# Stepwise edits to a nanobody against a MoaD/ThiS family protein

Target sequence: MIRVLFFAQLAERAGVAEATVPHRPTPGDLLAGRREWAFVKPAGARVAVNRAWSHWDSPLADGDEVAFLPPSTAL

Starting nanobody sequence: QVQLVESGGGLVQAGGSLRLSCAASGNISGIYNVGWYRQTPGSQRELVATILADPRGYAGNTNYVDSVKGRFTISGDNAKNTVYLQMSSLKPEDTAVYYCNLLQADFPRPKVYNYWGQGTQVTVSS

Here is the predicted structure of the unmutated complex.
């Protein structure tokens, strides 16, 4: 399972501030096929894995924490 | 609490250079963005440059507004908790108050804290 976090205004659009989801290979894959979260990447969100800046294609392990943060200009 | 102090502003001739510093102090941890913004009277603050940071240091993920690309460079020094804006080939239109901004993520509850410095004046004479 992966813990997913949405920061600031991303939480409002996502409908939750956090969720636990089945493991997927990458942060991009976590959001794939989820209509409610399809906006995240196009909105320019940045990705952090285990509280370090990361990439949309970074590999994920079971138990990882993946956070999506707005771009600095959106605050 | 995080405090930001800008320095390095001043008067410079067109074509000259300045280096701005943003010294951060307080409880800085986890992941954060540091940005330089500038503002002229009667306008909103405008983003100039950003750099990402996490516990491993400054990752080199930088971004610039088009009008400063190739002339300005943002960088960080982990040991001093300081971010720099190296400004070169300065133009009169670069005249503004420059502000340092820090956005810090709080992971116990996903929340972003927003901090601003007091600003430093940059004046470019022709």
């Amino acid at each position: 399972m992966i813990r997913v976090l949405f920061f600031a205004q991303l939480a409002e659009r996502a409908g939750v501030a956090e969720a636990t989801v089945p493991h997927r290979p990458t942060p991009g894959d976590l959001l794939a096929g989820r209509r409610e979260w399809a906006f995240v990447k196009p909105a320019g969100a940045r990705v952090a894995v285990n509280r370090a800046w990361s990439h949309w294609d970074s590999p994920l392990a079971d138990g990882d924490e993946v956070a999506f943060l707005p771009p600095s200009t959106a605050l | 609490q995080v405090q930001l102090v800008e320095s390095g502003g001043g008067l410079v001739q067109a074509g000259g250079s300045l280096r701005l510093s943003c010294a951060a102090s307080g409880n800085i941890s986890g992941i954060y963005n540091v940005g330089w913004y500038r503002q002229t009277p009667g306008s909103q603050r405008e983003l100039v440059a950003t750099i990402l940071a996490d516990p491993r240091g400054y990752a080199g993920n930088t971004n610039y507004v088009d009008s400063v690309k190739g002339r300005f460079t943002i960088s960080g020094d982990n040991a001093k908790n300081t971010v720099y804006l190296q400004m070169s080939s300065l133009k009169p239109e670069d005249t503004a108050v420059y502000y340092c901004n820090l956005l810090q993520a709080d992971f116990p509850r996903p929340k972003v804290y927003n901090y601003w410095g007091q600003g430093t004046q940059v004046t470019v004479s022709s």

The target is a MoaD/ThiS family protein from an Elusimicrobiota bacterium. In the starting complex, the binder's CDR3 loop lies across target strand residues including Leu5, Phe7 and Ala67. CDR1 and CDR2 gather around the target loop carrying Arg51, Ala52 and Trp53, and further contacts reach target Ser72 and Thr73 in another loop.

None of these binders has been made or assayed; all structures and outcomes are computed. Numbering is sequential along each chain and follows no antibody scheme. Target residues are labelled as such, and all others are the binder's. Each step edits the running best, initially the starting design.

Step 1. Pro108→Ile replaces a CDR3 residue with no stable target contact. The edit is predicted to be about neutral for binding and is not kept. Ile108 also stays clear of the target, which may explain the indifference, although CDR1 loses some contacts, including the Tyr32 backbone hydrogen bond to target Trp53.

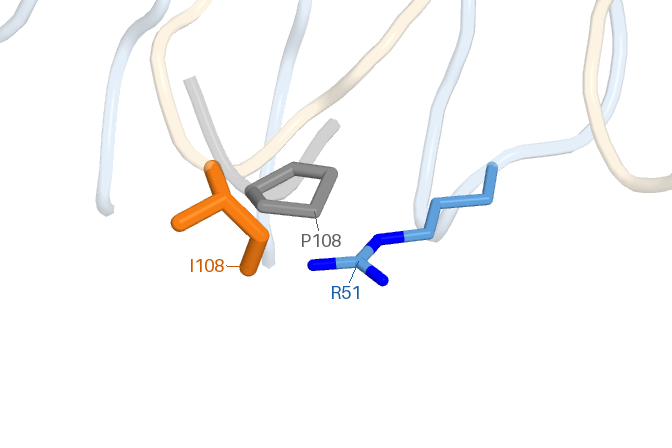
Pro108→Ile near target Arg51, with the old side chain gray, the new one orange and the target blue. The close-ups each come from a single predicted structure, whose polar contacts are dashed; only those that persist from model to model count as bonds in the text.

Step 2. Gly57→Asn and Tyr58→Gly alter CDR2 residues that have no lasting hold on the target. With these edits, the binder is expected to bind less readily, and the pair is dropped. The variant cannot be placed reliably. Direct contacts do not explain the loss, though moving a flexible glycine could change the loop's shape.

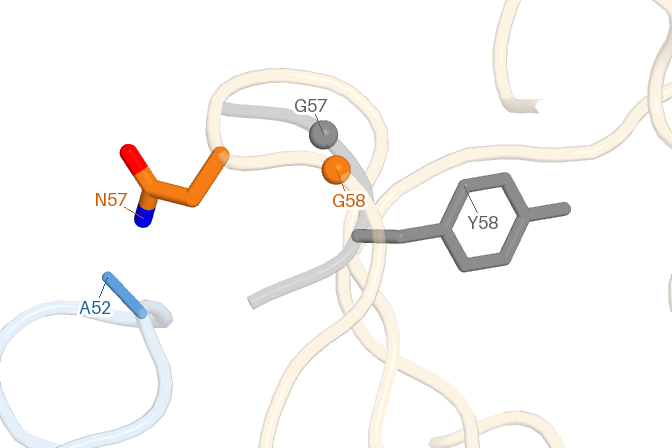
Gly57→Asn and Tyr58→Gly with target Ala52.

Step 3. Gly57→Asn, Ala105→Val, Pro108→Ile and Pro110→Arg come together. In CDR3, Ala105 touches target Phe7, and Pro110 rests against target Leu5, Phe7 and Ala17; the other two have no regular partner. Our calculations indicate that the set favors complex formation, and it becomes the running best. Val105 reaches target Phe7, Trp53 and Leu69. Arg110 touches target Leu5 and forms a salt bridge with target Glu18, despite the nearby positive charge of target Arg3. Asn57 and Ile108 remain unengaged. Fuller hydrophobic packing and the charge pair are plausible causes, but this step isolates neither.

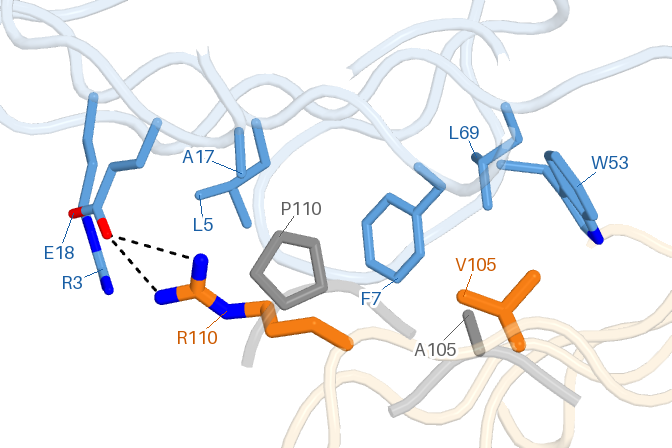
Pro110→Arg and Ala105→Val with target Arg3, Leu5, Phe7, Glu18, Trp53 and Leu69.

Step 4. Asn33→Leu replaces a CDR1 residue that now hydrogen-bonds to target Ser72, and Arg56→Val replaces a CDR2 residue that currently has no partner. Relative to the running best, the pair is predicted to bind better, and both edits carry forward. Leu33 lies against target Arg46, Val56 stays free, and Asp54 gains a hydrogen bond to the backbone of target Trp53. Leucine may suit the hydrocarbon stem of arginine, although either edit could be responsible.

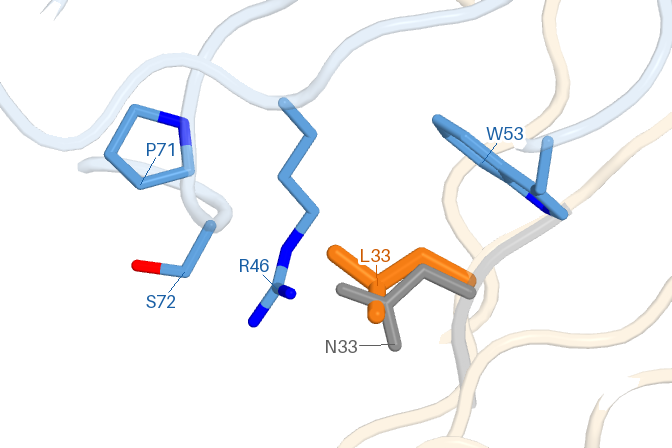
Asn33→Leu with target Arg46, Trp53, Pro71 and Ser72.

Step 5. Thr50→Asp and Ala53→Gln in CDR2 accompany Leu103→Pro and Lys111→Ser in CDR3. Thr50 hydrogen-bonds to target Arg46, and the Ala53 backbone to target Trp53. Leu103 grazes target Ser72 and Thr73, and Lys111 grazes target Phe7. The computed effect on binding is negative, and the set is discarded. Asp50 forms a salt bridge with target Arg46 and Pro103 meets target Trp53, but the binder shifts, and positions 32, 53 and 54 lose their hydrogen bonds to that tryptophan. These losses may outweigh the new charge pair.

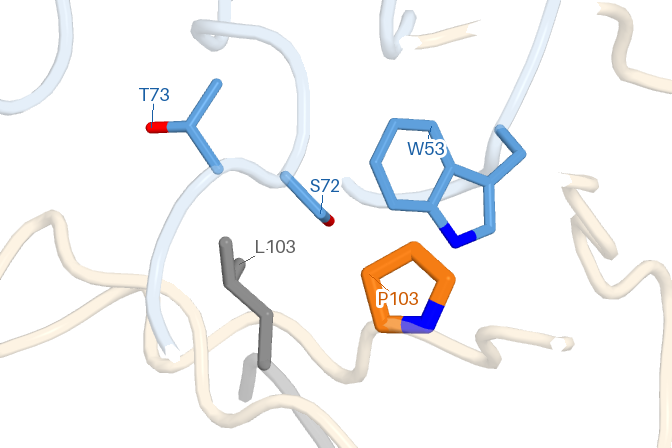
Leu103→Pro with target Trp53, Ser72 and Thr73.

Step 6. Leu52→Trp enlarges a CDR2 residue lying against target Arg46 and Trp53, while Val105→Met lengthens one touching target Phe7 and Leu69. The pair is predicted to be strongly unfavorable for binding and is not kept. No dependable model of the complex emerges. Both original side chains already meet the target, so either replacement may be too bulky.

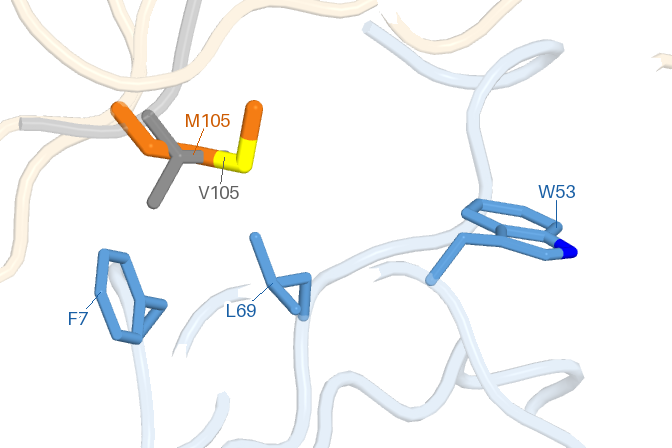
Val105→Met with target Phe7, Trp53 and Leu69.

Step 7. The edits are Leu33→Phe, Leu52→Pro, Leu103→Trp and Val112→Lys. Leu33 and Leu52 both touch target Arg46, Leu52 also meets target Trp53, Leu103 brushes target Ser72 and Thr73, and Val112 sits on target Phe7. The binder is now expected to bind far less readily, so the running best stands. The new contacts are uncertain. Larger rings, a backbone-restricting proline and a charge at a hydrophobic contact could each contribute.

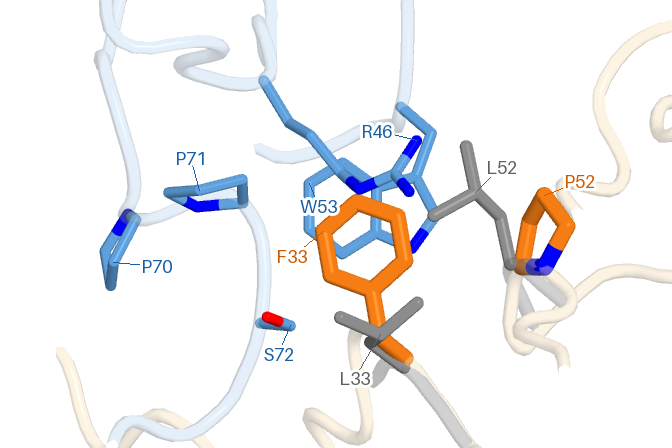
Leu33→Phe and Leu52→Pro, overlaid on the earlier pose, with target Arg46, Trp53 and Ser72.

Step 8. Asn101→Arg and Val112→Ala change CDR3, where Asn101 hydrogen-bonds to target Thr73 and Val112 contacts target Phe7. Our calculations indicate that the pair strongly disfavors complex formation, and it is dropped. Arg101 bonds instead to the backbone of target Ser72, and Ala112 falls short of the target. Some neighbors gain packing, but Arg110 leaves target Leu5 and Trp116 leaves target Leu75. Alanine may be too small for its place, arginine too long, or both.

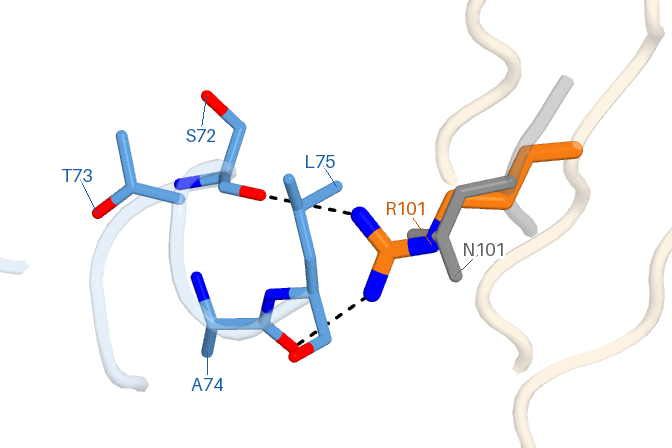
Asn101→Arg with target Ser72, Thr73, Ala74 and Leu75.

Step 9. Ala53→Arg and Pro55→Ala both lie in CDR2. Ala53 hydrogen-bonds through its backbone to target Trp53, and Pro55 has no stable contact. Relative to the running best, the variant is modelled to bind better, and it takes over. Arg53 keeps the backbone bond, Ala55 remains free, and Asp54 loses its bond to target Trp53. The contacts do not explain the gain; a change in loop flexibility is one possibility.

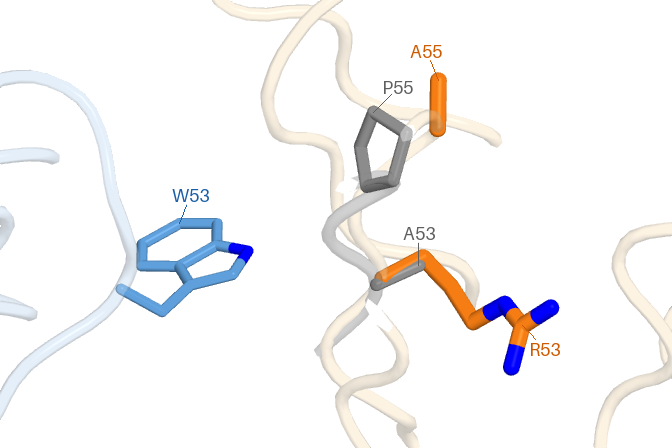
Ala53→Arg and Pro55→Ala with target Trp53.

Step 10. Asp54→Gly removes a CDR2 side chain that no longer engages the target. The predicted effect on binding is roughly neutral, and Asp54 stays. Gly54 has no partner either, but Ala55 now touches target Ala52 and forms a backbone hydrogen bond with target Trp53, which Val56 also meets. Ile31 loses target Ala52, so the rearrangement seems to trade contacts without net benefit.

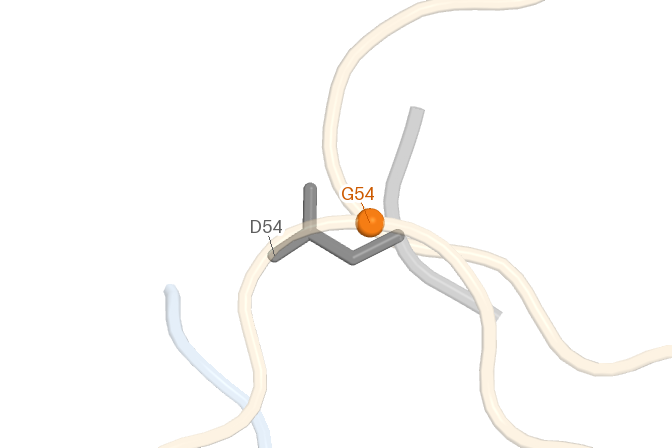
Asp54→Gly in the binder.

Step 11. Ile31→Lys and Tyr32→His alter CDR1. Ile31 rests against target Ala52 and Trp53, and the Tyr32 backbone hydrogen-bonds to that tryptophan. The pair is predicted to be unfavorable for binding and is set aside. Neither new residue holds a contact, the binder shifts, and Arg53 loses its bond to target Trp53, although new contacts form elsewhere. A charged lysine probably suits this nonpolar patch poorly, but the histidine may share the blame.

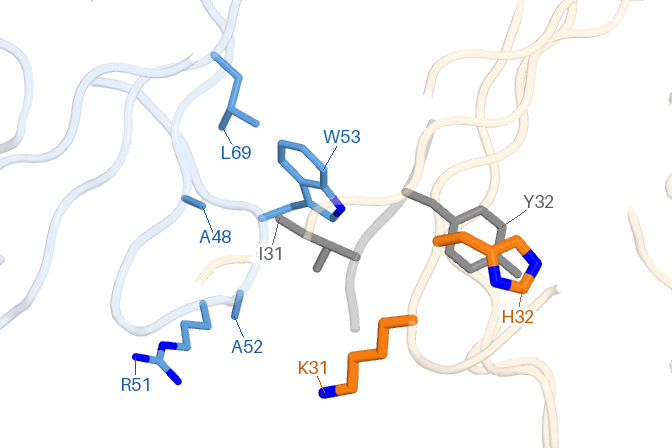
Ile31→Lys and Tyr32→His with target Arg51, Ala52 and Trp53.

Step 12. Asn101→Gln, Asp106→Tyr, Arg110→Asn and Val112→Leu all fall in CDR3. Asn101 and Asp106 lightly touch target Thr73 and Phe7, respectively. Arg110 engages target Glu18 and Leu5, and Val112 meets target Phe7 and Pro70. With these edits, the binder is expected to bind much less readily, and none is kept. Its position on the target is unresolved. Asparagine cannot preserve the salt bridge, a possible cause that is not separable from the three enlargements.

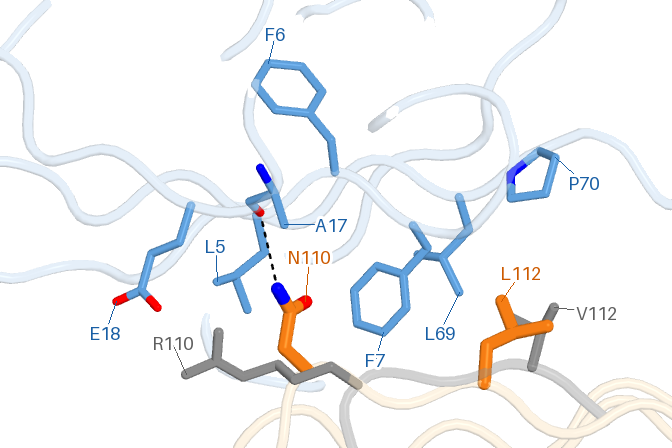
Arg110→Asn and Val112→Leu with target Leu5, Phe7, Glu18 and Pro70.

Step 13. Ile31→Thr, Asn101→His, Val105→Tyr and Asn114→His span the interface. Ile31 contacts target Ala52 and Trp53, and Val105 contacts target Phe7 and Leu69. Asn114 hydrogen-bonds to target Thr73, which Asn101 skims. Our calculations indicate that the set strongly disfavors complex formation, and it is discarded. No trustworthy arrangement is found. The new rings may crowd places that fit smaller residues, and threonine offers less nonpolar surface than isoleucine.

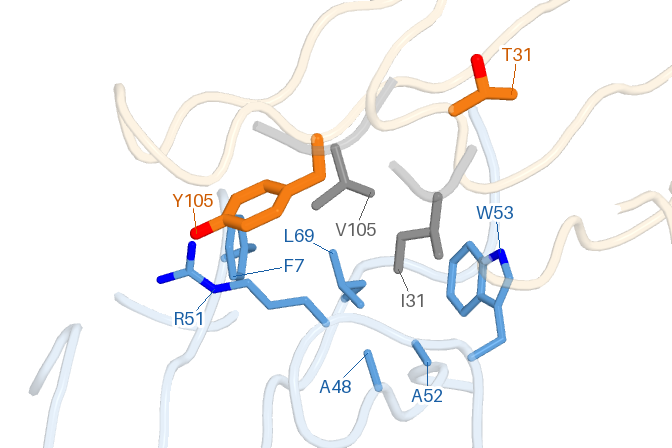
Val105→Tyr and Ile31→Thr, overlaid on the earlier pose, with target Phe7, Ala52, Trp53 and Leu69.

Step 14. Arg109→Ser replaces a CDR3 residue with no persistent target contact. Relative to the running best, it is predicted to bind worse, so Arg109 stays. Ser109 is equally unengaged, yet Asn114 loses its hydrogen bond to target Thr73 and Trp116 loses its packing there. The effect appears indirect, perhaps acting through loop shape or overall charge.

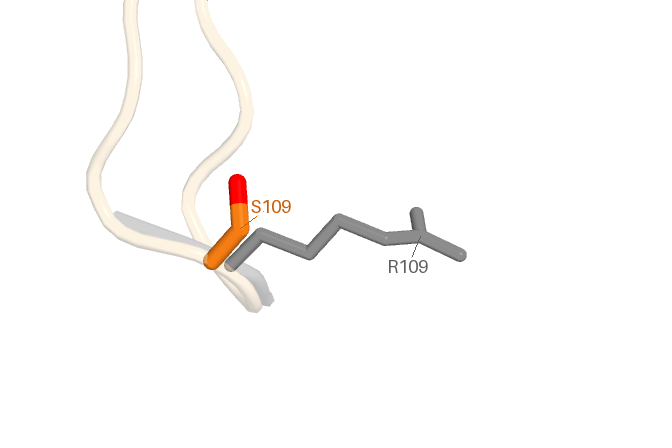
Arg109→Ser in the binder.

Step 15. Ile31→Phe enlarges the residue on target Ala52 and Trp53, while Arg110→Pro restores the starting residue where arginine engages target Glu18 and Leu5. The computed effect on binding is strongly negative, and both edits are dropped. Phe31 additionally reaches target Ala48 and Arg51, while Pro110 touches only target Phe7. The binder shifts, and Tyr37 and Asn114 lose their hydrogen bonds to target Thr73. The missing salt bridge may be responsible, though the larger ring could also displace the binder.

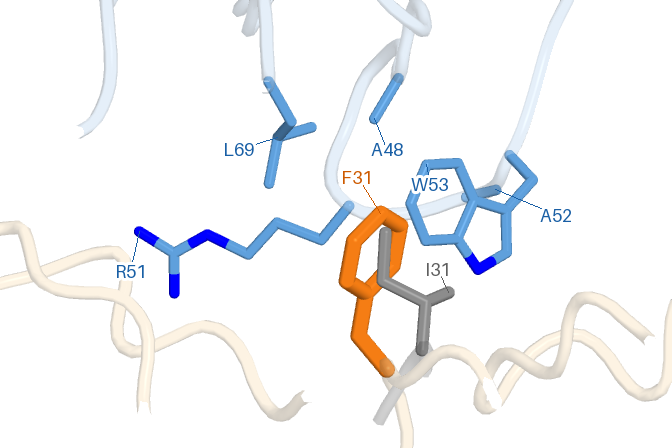
Ile31→Phe with target Ala48, Arg51, Ala52 and Trp53.

Step 16. Leu52→Ser, Phe107→Leu, Arg110→Ile and Asn114→Phe are combined. Leu52 touches target Arg46 and Trp53, and Phe107 touches target Phe7, Arg51 and Ala67. Arg110 pairs with target Glu18, and Asn114 with target Thr73. The set is predicted to be highly unfavorable for binding and is not adopted. The complex is too uncertain to assign contacts. Shrinking two packing residues while removing two polar partners plausibly weakens several regions at once.

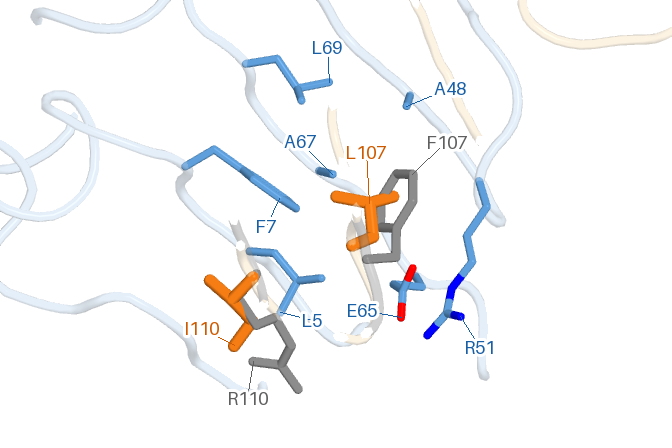
Phe107→Leu and Arg110→Ile, overlaid on the earlier pose, with target Leu5, Phe7, Arg51 and Ala67.

Step 17. Phe107→Ile replaces the ring among target Phe7, Arg51 and Ala67, and Asn114→Val replaces the amide bonded to target Thr73. The binder is now expected to bind far less readily, leaving the running best unchanged. Ile107 touches target Leu5, Phe7 and Arg51 but misses target Ala67. Val114 has no stable contact, and Tyr37 also loses its bond to target Thr73. The flat ring, the hydrogen-bonding amide or both appear to matter.

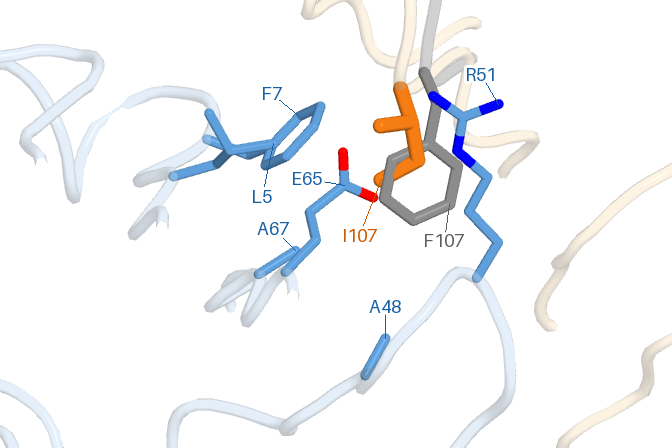
Phe107→Ile with target Leu5, Phe7, Arg51 and Ala67.

Step 18. Arg110→Tyr alone replaces the residue that pairs with target Glu18, touches target Leu5 and lies near target Arg3. Our calculations indicate that it strongly disfavors complex formation, and Arg110 is retained. Tyr110 hydrogen-bonds to target Arg3 and Glu18 and lies against target Leu5 and Phe7. Elsewhere, Tyr37 and Asn114 lose their bonds to target Thr73, and Leu33 leaves target Arg46. Neutral hydrogen bonds apparently cannot replace the salt bridge, which may also help seat the rest of the binder.

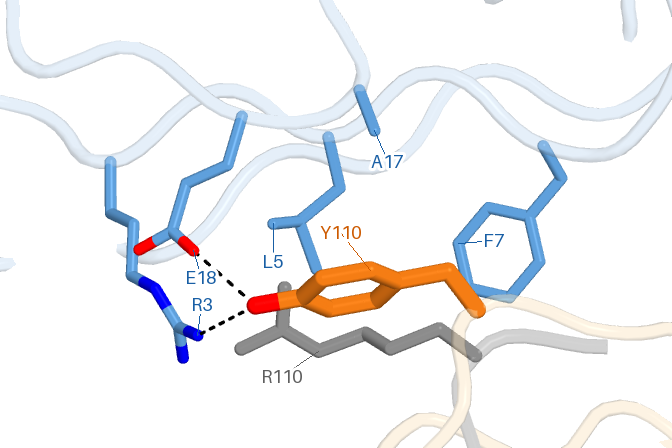
Arg110→Tyr with target Arg3, Leu5, Phe7 and Glu18.

Step 19. Lys111→Arg exchanges one positive CDR3 side chain for another where lysine just brushes target Phe7. Relative to the running best, it is predicted to bind better and is kept. Arg111 likewise only grazes that ring. Asn101 and Leu103 gain packing against target Thr73, while Trp116 loses it and Leu33 leaves target Arg46. The edited residue's own contacts do not explain the gain, which may reflect a resettling of CDR3.

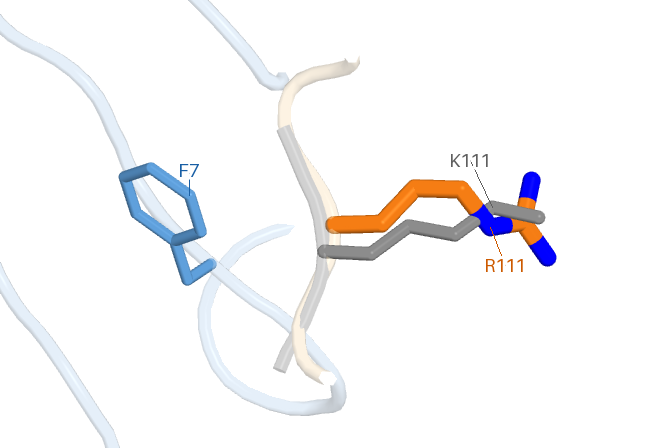
Lys111→Arg with target Phe7.

The design from step 19 is the overall best: QVQLVESGGGLVQAGGSLRLSCAASGNISGIYLVGWYRQTPGSQRELVATILRDAVNYAGNTNYVDSVKGRFTISGDNAKNTVYLQMSSLKPEDTAVYYCNLLQVDFIRRRVYNYWGQGTQVTVSS

It carries Asn33→Leu, Ala53→Arg, Pro55→Ala, Arg56→Val, Gly57→Asn, Ala105→Val, Pro108→Ile, Pro110→Arg and Lys111→Arg. It is predicted to bind far better than the starting design, and its interface is modelled with confidence.

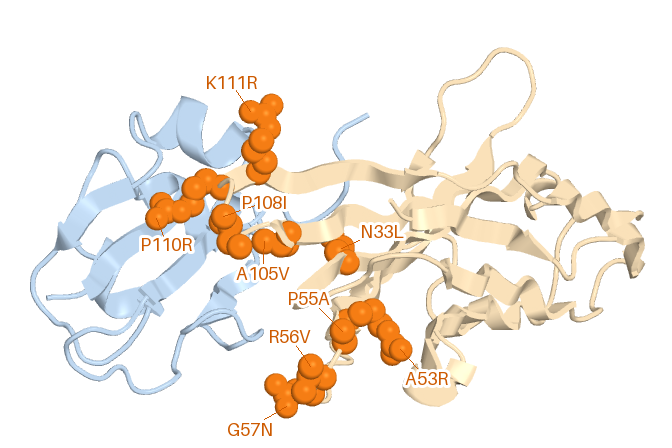
The whole final complex, with the target pale blue, the binder pale orange and side chains that differ from the start as orange spheres.

On the target's strands, the predictions favor fitted hydrophobic packing beside a charge pair. Val105, Phe107 and Val112 surround target Phe7, while Arg110 reaches target Glu18. The arginine has the clearest support, since every variant that replaces it is predicted to bind much worse, including one with no other edit.

Around target Trp53, the predictions favor medium aliphatic side chains at Ile31 and Leu52, with backbone hydrogen bonds from positions 32 and 53. At target Thr73 they favor hydrogen-bonding partners, namely the small amides Asn101 and Asn114 and framework Tyr37, while framework Arg45 and Trp116 cover target Leu75. Single edits also favor arginine over serine at 109 and over lysine at 111, despite little direct contact.

The predictions disfavor variants that add bulk at 52, 101 or 105, put lysine at 31 or 112, or remove the ring at 107 or the amide at 114, although these lessons come from grouped edits and are less certain individually. Extra local contacts are not enough, as variants that gain them while losing several hydrogen bonds to target Trp53 or Thr73 are predicted to bind worse.